# Changing a minibinder for an IPExxxVDY family protein

The target is an IPExxxVDY family protein from a Flavobacteriales bacterium.

Target sequence: MAKTTRIRLDVEPDPEVHVIGISSHVNDYRLCWALNLSLGIALARRDRDILDIAPEGTSRHAAFDHDDPETLVRYTLVSNRGGAGLLLKDQRSADFFLVVDEQAPVAPEVLLERVRAADFVLAAYRVPFDQLRAGHKLLQ

Starting binder: NQREEFARDYAEAAIKEYERAKGNPKKLATAEEDLEFFEEEMVKYLPPEKREELERRIAKVRAQ

Predicted complex (target, then binder):
């Protein structure tokens, strides 16, 4: 194979997001209501679920989005649990993930604190994106 | 009004789940709790005519 001039383009940057795993016993809509109050945002159900397609079947995972019109920051809540199992199987303790653009004006430590203070949140933790085995599934 | 929009979406989902839960006592109990949460925490953010509409629909599915 002859040499090529494409070598400068093979670097793929990491996504610029914060990921918070959330443990909660309530359904997605109740958790969204609580997070909307605690964070001052307006998560709303995405028209299409995230699909996890595997040989054993397809699982549907609810997603809720808020796009801040002034800052253009996106917040997304994703259900880790679906009809056919977990979206991110290495994160068994999380029932949901909150994904927030890094450009958010709130410090990630403050964001985590507000998530932990929301009603129905039993536990919450930050996960570096590079430690998520299949974290790209949250970005659909 | 974003809170109003969310409350309407919640109510629609809760009503549908209630309808699907008929004949399953465990699922019906959960669906009832979801409707009660709407009535206690969310209905106050709705304009009166939208509130009346949703309350009528809730009463209807409970009676079926």
């Amino acid at each position: 194979m002859a040499k090529t001039t494409r070598i400068r383009l093979d670097v793929e940057p990491d996504p610029e997001v914060h990921v918070i795993g959330i443990s909660s016993h309530v359904n997605d809509y109740r958790l969204c209501w609580a997070l909307n109050l605690s964070l001052g945002i307006a998560l709303a159900r995405r028209d299409r679920d995230i699909l996890d397609i595997a040989p054993e079947g397809t699982s549907r995972h609810a997603a809720f989005d808020h796009d801040d019109p002034e800052t253009l920051v996106r917040y997304t809540l994703v259900s880790n649990r679906g009809g056919a199992g977990l979206l991110l199987k290495d994160q068994r303790s999380a029932d949901f993930f909150l994904v927030v653009d890094e450009q958010a004006p709130v410090a990630p430590e403050v964001l985590l604190e507000r998530v932990r203070a929301a009603d129905f949140v039993l536990a919450a933790y930050r996960v570096p994106f590079d430690q998520l085995r299949a974290g790209h599934k949250l970005l659909q | 009004n974003q809170r109003e929009e969310f409350a309407r979406d919640y109510a629609e989902a809760a009503i549908k789940e209630y309808e699907r839960a008929k004949g399953n006592p465990k699922k019906l109990a959960t669906a009832e709790e979801d409707l009660e949460f709407f009535e206690e925490e969310m209905v106050k953010y709705l304009p009166p005519e939208k509130r009346e509409e949703l309350e009528r629909r809730i009463a209807k599915v409970r009676a079926q």

All structures and binding effects here are computed predictions, not experimental measurements.

## Round 1: R3F and F37E

The binder is changed by R3F and F37E. Its Arg3, in helix 1, rests against target Trp33, while its Phe37, in helix 2, touches target Arg30, Trp33 and Phe120. What follows is weaker predicted binding.

The variant has no reliable placement on the target. Glutamate may be a poor substitute for a ring beside two aromatic side chains, though R3F could also contribute.

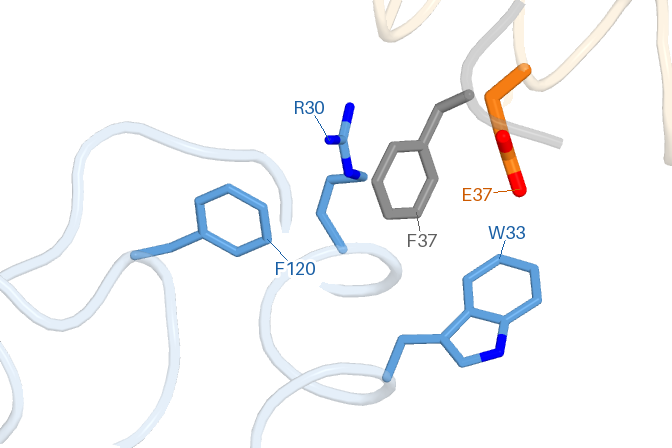
F37E is shown with the old side chain in gray, the new one in orange, and target Arg30, Trp33 and Phe120 in blue. Throughout, dashed lines are the polar contacts of just the one model drawn; a bond that most other predictions lack is treated as absent in the text.

## Round 2: R3Q, D34E and F37L

Back on the starting binder, Arg3 and Phe37 change along with Asp34, which hydrogen-bonds to target Asn27 and forms a salt bridge with target Arg30. With R3Q, D34E and F37L present, the binder's hold is predicted to loosen.

No dependable complex emerges. Leucine stays hydrophobic and glutamate stays acidic, so shape and reach may matter as well as chemical class.

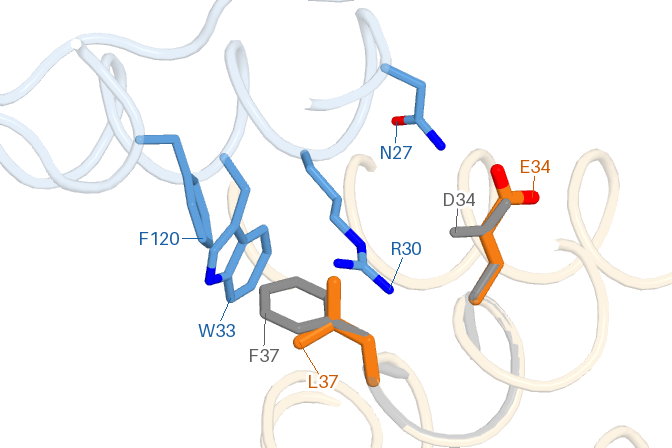
F37L and D34E are overlaid on the earlier design's pose, near target Asn27, Arg30, Trp33 and Phe120.

## Round 3: D9I and F37D

Binder Asp9, in helix 1, only grazes target Tyr29, whereas Phe37 nestles against the target's Trp33 patch. Given D9I and F37D, the binder is expected to bind worse.

Its position becomes uncertain. A short, charged aspartate probably cannot cover the surface that the phenyl ring does.

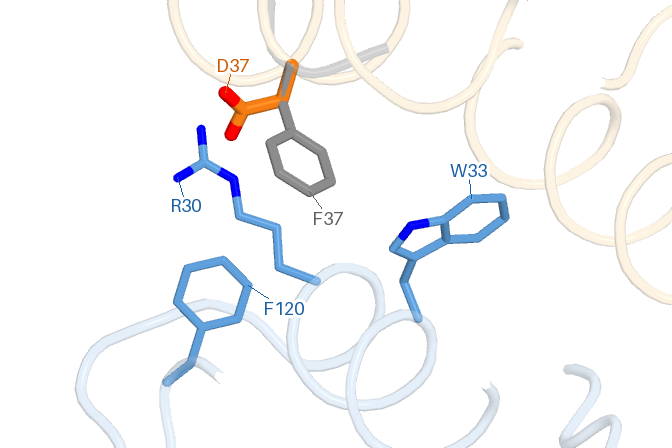
F37D is overlaid on the earlier design's pose, beside target Arg30, Trp33 and Phe120.

## Round 4: R3K, E5D and M42V

The binder receives R3K, E5D and M42V. Its Arg3 and its helix 2 residue Met42 both touch target Trp33, while Glu5 has no lasting target contact. The predicted result is impaired binding.

The variant cannot be docked with confidence, and the contacts do not reveal which of these mild changes matters.

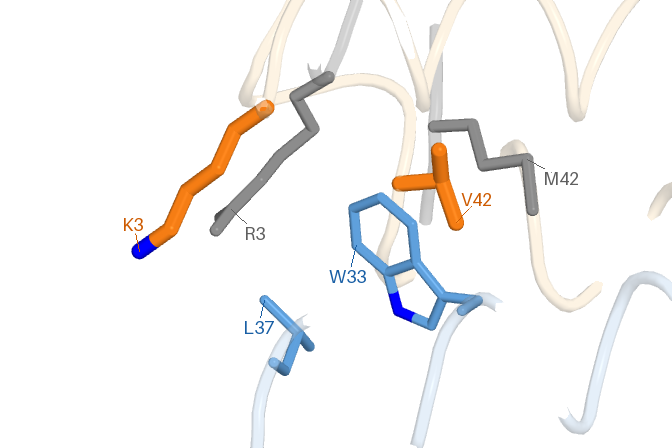
R3K and M42V appear with target Trp33 and Leu37.

## Round 5: R3F, Y10W and E33K

Binder Arg3 meets target Trp33, binder Tyr10 lies against target Tyr29 and Arg30, and binder Glu33 shares a backbone hydrogen bond with that arginine. With R3F, Y10W and E33K in place, the modelled grip loosens.

No clear binding mode remains. Tryptophan might crowd its neighbors, or lysine might repel target Arg30, but neither is tested alone.

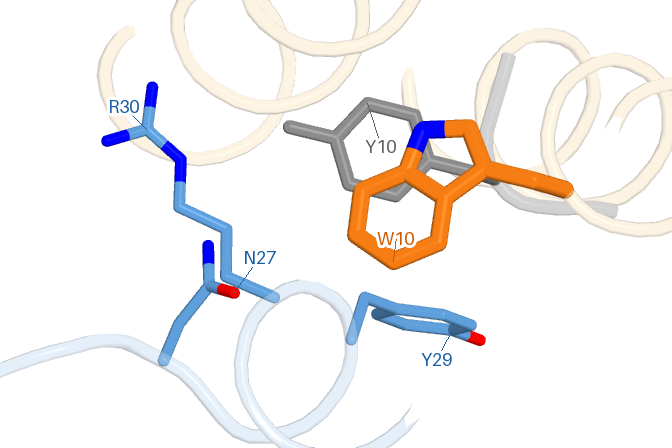
Y10W is drawn beside target Asn27, Tyr29 and Arg30.

## Round 6: R3K and R8K

In binder helix 1, Arg3 leans on target Trp33 and Arg8 has no consistent partner on the target. If the binder is given R3K and R8K, it is expected to bind about as well as before.

Lys3 keeps the contact with target Trp33, and Lys8 stays out of the interface. Lysine's long, positively charged side chain apparently stands in for arginine's. The starting binder remains the best design so far.

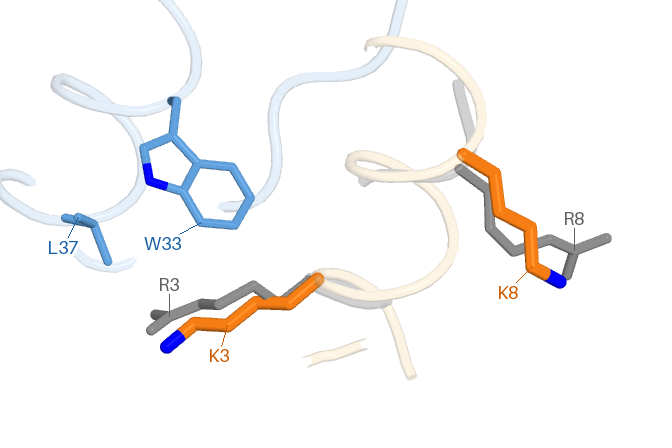
R3K and R8K are shown with target Trp33 and Leu37.

## Round 7: D9Y

The binder is changed by D9Y alone, replacing the aspartate that brushes target Tyr29. What follows is a predicted loss of binding strength.

The variant finds no convincing placement. So light an original contact does not explain the loss, though a bulky ring may fit poorly here.

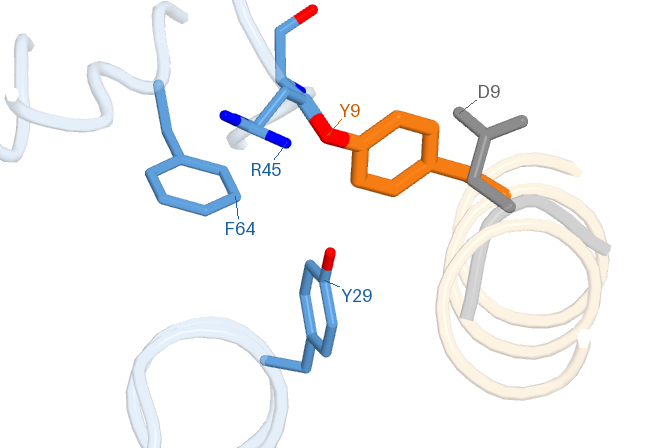
D9Y appears with target Tyr29, Arg45 and Phe64.

## Round 8: A7K, E41D and M42S

On the binder, Ala7 makes no regular target contact, Glu41 skims target Trp33, and Met42 presses against the same ring. Once A7K, E41D and M42S are present, the hold is predicted to weaken.

The bound arrangement is unresolved. Small, polar serine may remove useful hydrophobic cover from target Trp33, although the other changes could share the blame.

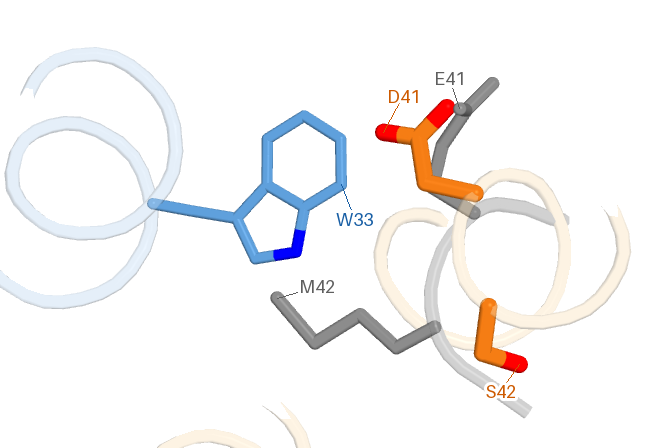
E41D and M42S are drawn with target Trp33.

## Round 9: Y10I, A13F and F37E

Binder Tyr10 and Ala13 both touch target Tyr29 from helix 1, and binder Tyr10 and Phe37 both touch target Arg30. Given Y10I, A13F and F37E, the binder is expected to bind less well.

There is no trustworthy complex to inspect. Losing two interface rings is a plausible cause, and it could mask whatever the added ring does.

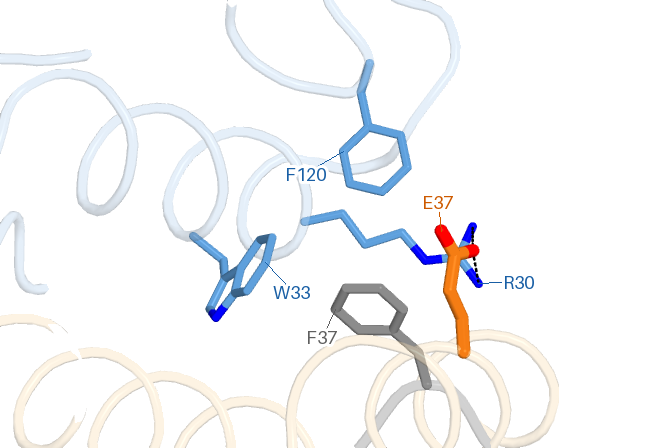
F37E is shown among target Arg30, Trp33 and Phe120.

## Round 10: D9Y, D34L and M42F

The binder takes on D9Y, D34L and M42F. The outgoing residues respectively graze target Tyr29, make polar links to Asn27 and Arg30, and lie against Trp33. The computed consequence is poorer binding.

The placement is again uncertain. Leucine cannot reproduce the polar links of binder Asp34, and D9Y is already unfavorable alone. None of these changes is kept.

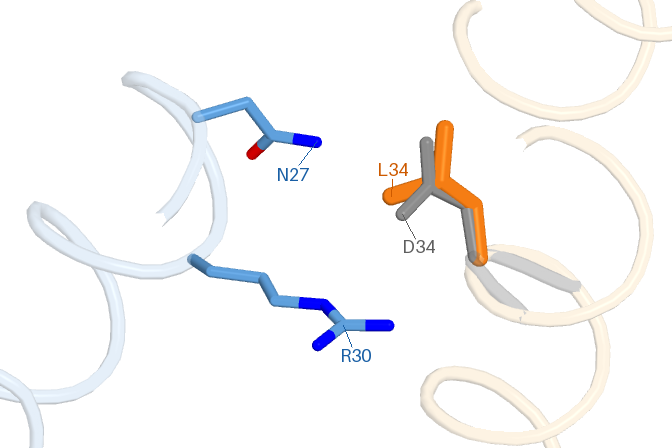
D34L is overlaid on the earlier design's pose, next to target Asn27 and Arg30.

## Round 11: A13F

Binder Ala13 offers target Tyr29 just a methyl group. Provided A13F is present, the binder's hold is predicted to tighten greatly.

Phe13 keeps the contact with target Tyr29 and also reaches Asn27. The larger ring probably buries surface that alanine leaves open, which suggests that its companions caused the loss in round 9. This variant becomes the best design so far.

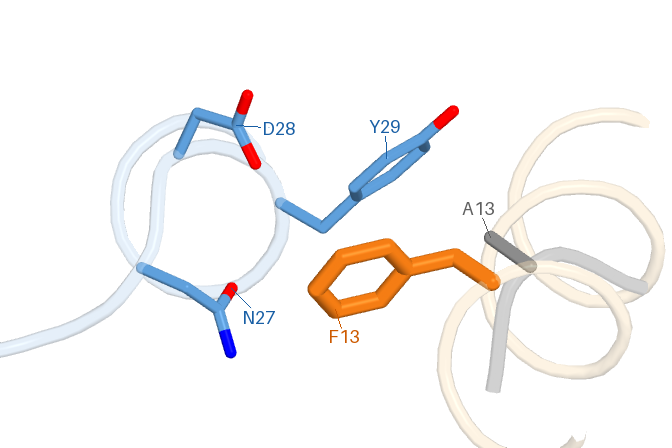
A13F appears beside target Asn27, Asp28 and Tyr29.

## Round 12: F6R and D34P

In the A13F design, binder Phe6 sits against target Tyr29, Cys32 and Trp33, and binder Asp34 links to target Asn27 and Arg30. If given F6R and D34P, this design is expected to bind far worse.

No credible docking survives. Arginine brings charge to a largely nonpolar patch, while proline removes the polar links and can distort helix 2. Either could account for the drop, and both are discarded.

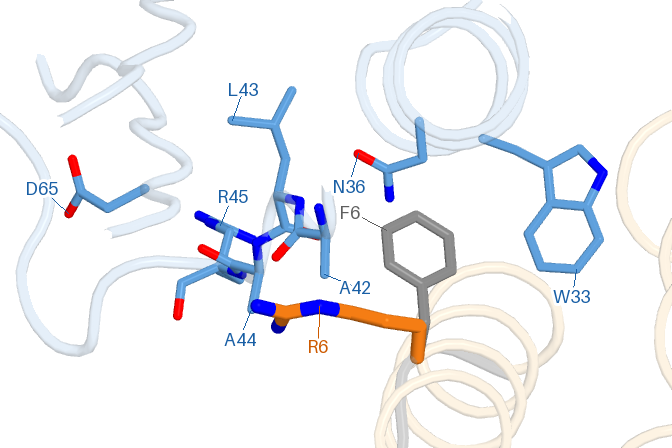
F6R is overlaid on the earlier design's pose, with target residues including Trp33, Asn36, Leu43 and Arg45.

## Round 13: Q2A and Y10F

The A13F design is changed by Q2A and Y10F. Its Gln2 rests on target Ala42, and its Tyr10 on target Tyr29 and Arg30. What follows is stronger predicted binding.

Binder Ala2 scarcely reaches target Ala42, while Phe10 retains both of tyrosine's partners, suggesting that the hydroxyl is dispensable. Binder Phe6 gains target Phe64, and binder Phe13 loses target Asn27. The helix may settle differently, but neither change can take sole credit. Both carry forward.

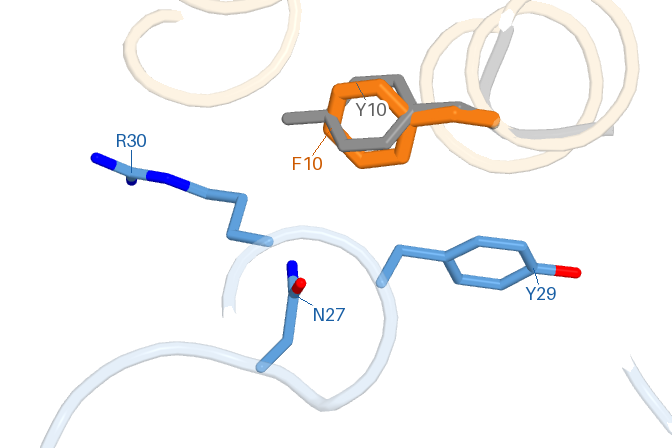
Y10F is drawn with target Asn27, Tyr29 and Arg30.

## Round 14: F13A and F37Y

Binder Phe13 now touches target Tyr29, and binder Phe37 still meets target Arg30, Trp33 and Phe120. With F13A and F37Y present, the modelled hold loosens sharply.

The variant lacks a well-defined position. Undoing the helpful A13F is a likely cause, and the effect of the new hydroxyl cannot be separated from it. Neither change is kept.

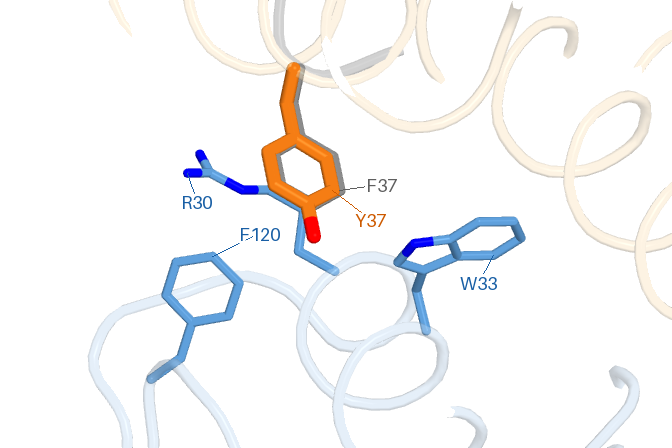
F37Y is shown beside target Arg30, Trp33 and Phe120.

## Round 15: F10Y, M42V and L54I

Binder Phe10 contacts target Tyr29 and Arg30, binder Met42 contacts target Trp33, and Leu54, in binder helix 3, has no persistent target contact. Given F10Y, M42V and L54I, the binder is expected to bind better than the best design so far.

Tyr10 and Val42 keep their predecessors' partners, Ile54 stays off the interface, and binder Phe13 regains target Asn27. Subtle repacking may be responsible, but the contacts single out no cause. M42V also appears in the losing round 4, so its company seems to matter. All three changes are kept.

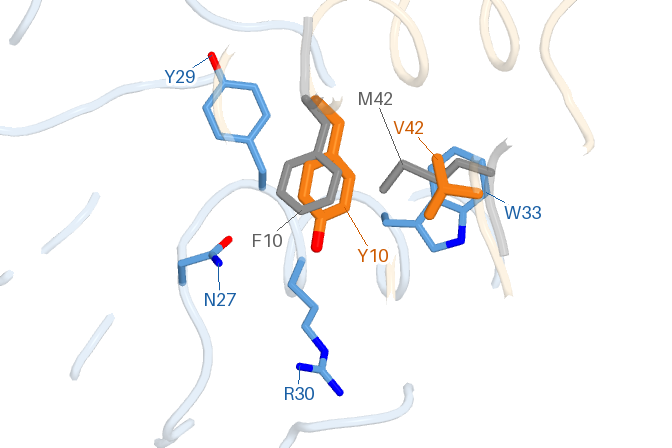
F10Y and M42V appear with target Asn27, Tyr29, Arg30 and Trp33.

## Round 16: F13A and F37Y

The updated binder receives F13A and F37Y. Here its Phe13 touches target Asn27 and Tyr29, and its Phe37 touches target Arg30, Trp33 and Phe120. The predicted result is a large impairment.

This time the complex can be read. Binder Tyr37 keeps the same partners and binder Phe6 picks up target Ala44, but Ala13 reaches only target Tyr29. This again points toward the missing ring at position 13, without clearing F37Y. Both changes are dropped.

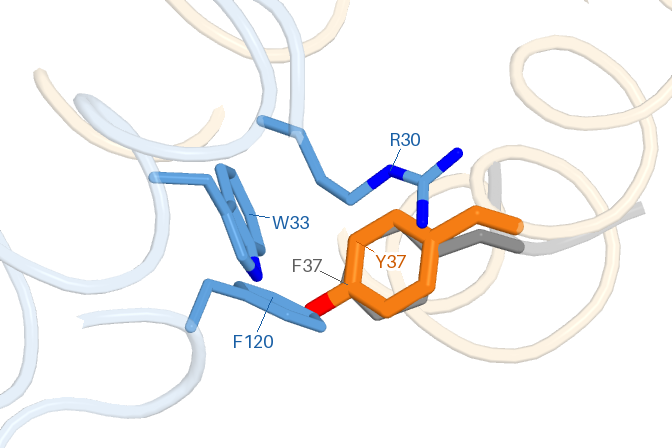
F37Y is drawn among target Arg30, Trp33 and Phe120.

## The final design: Q2A, A13F, M42V and L54I

The best design overall comes from round 15. It has a confidently modelled interface and is predicted to bind far better than the start.

Final binder: NAREEFARDYAEFAIKEYERAKGNPKKLATAEEDLEFFEEEVVKYLPPEKREEIERRIAKVRAQ

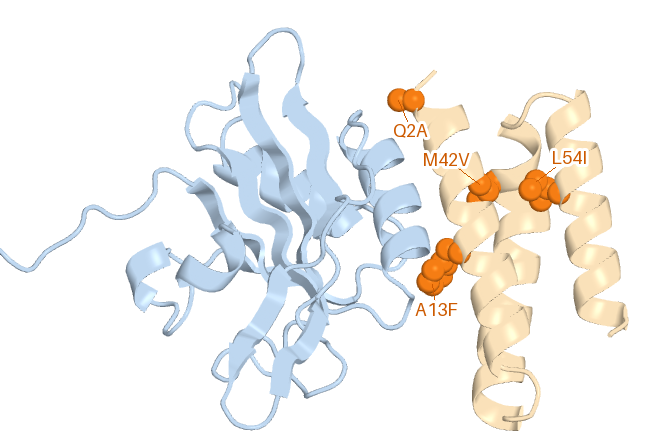
The whole final complex shows the target in pale blue, the binder in pale orange, and side chains that differ from the start as orange spheres.

## What this target wants from a binder

The predictions favor aromatic side chains around the target helix bearing Tyr29, Arg30 and Trp33. The clearest case is phenylalanine at binder position 13, the only gain traced to a single change. Binder Phe6 spans target Tyr29, Cys32, Trp33, Leu43 and Phe64, while binder Phe37 covers target Arg30, Trp33 and Phe120. Position 10 accepts either tyrosine or phenylalanine.

Around those rings, the favored binders surround target Trp33 with a long basic residue at position 3, methionine or valine at 42, and tyrosine at 45. They also keep Asp34 for its hydrogen bond to target Asn27.

The predictions argue against alanine at binder position 13 and tyrosine at 9. Every variant replacing binder Phe6, Asp34 or Phe37 also fares worse, though always alongside other changes, so keeping those residues is the cautious choice.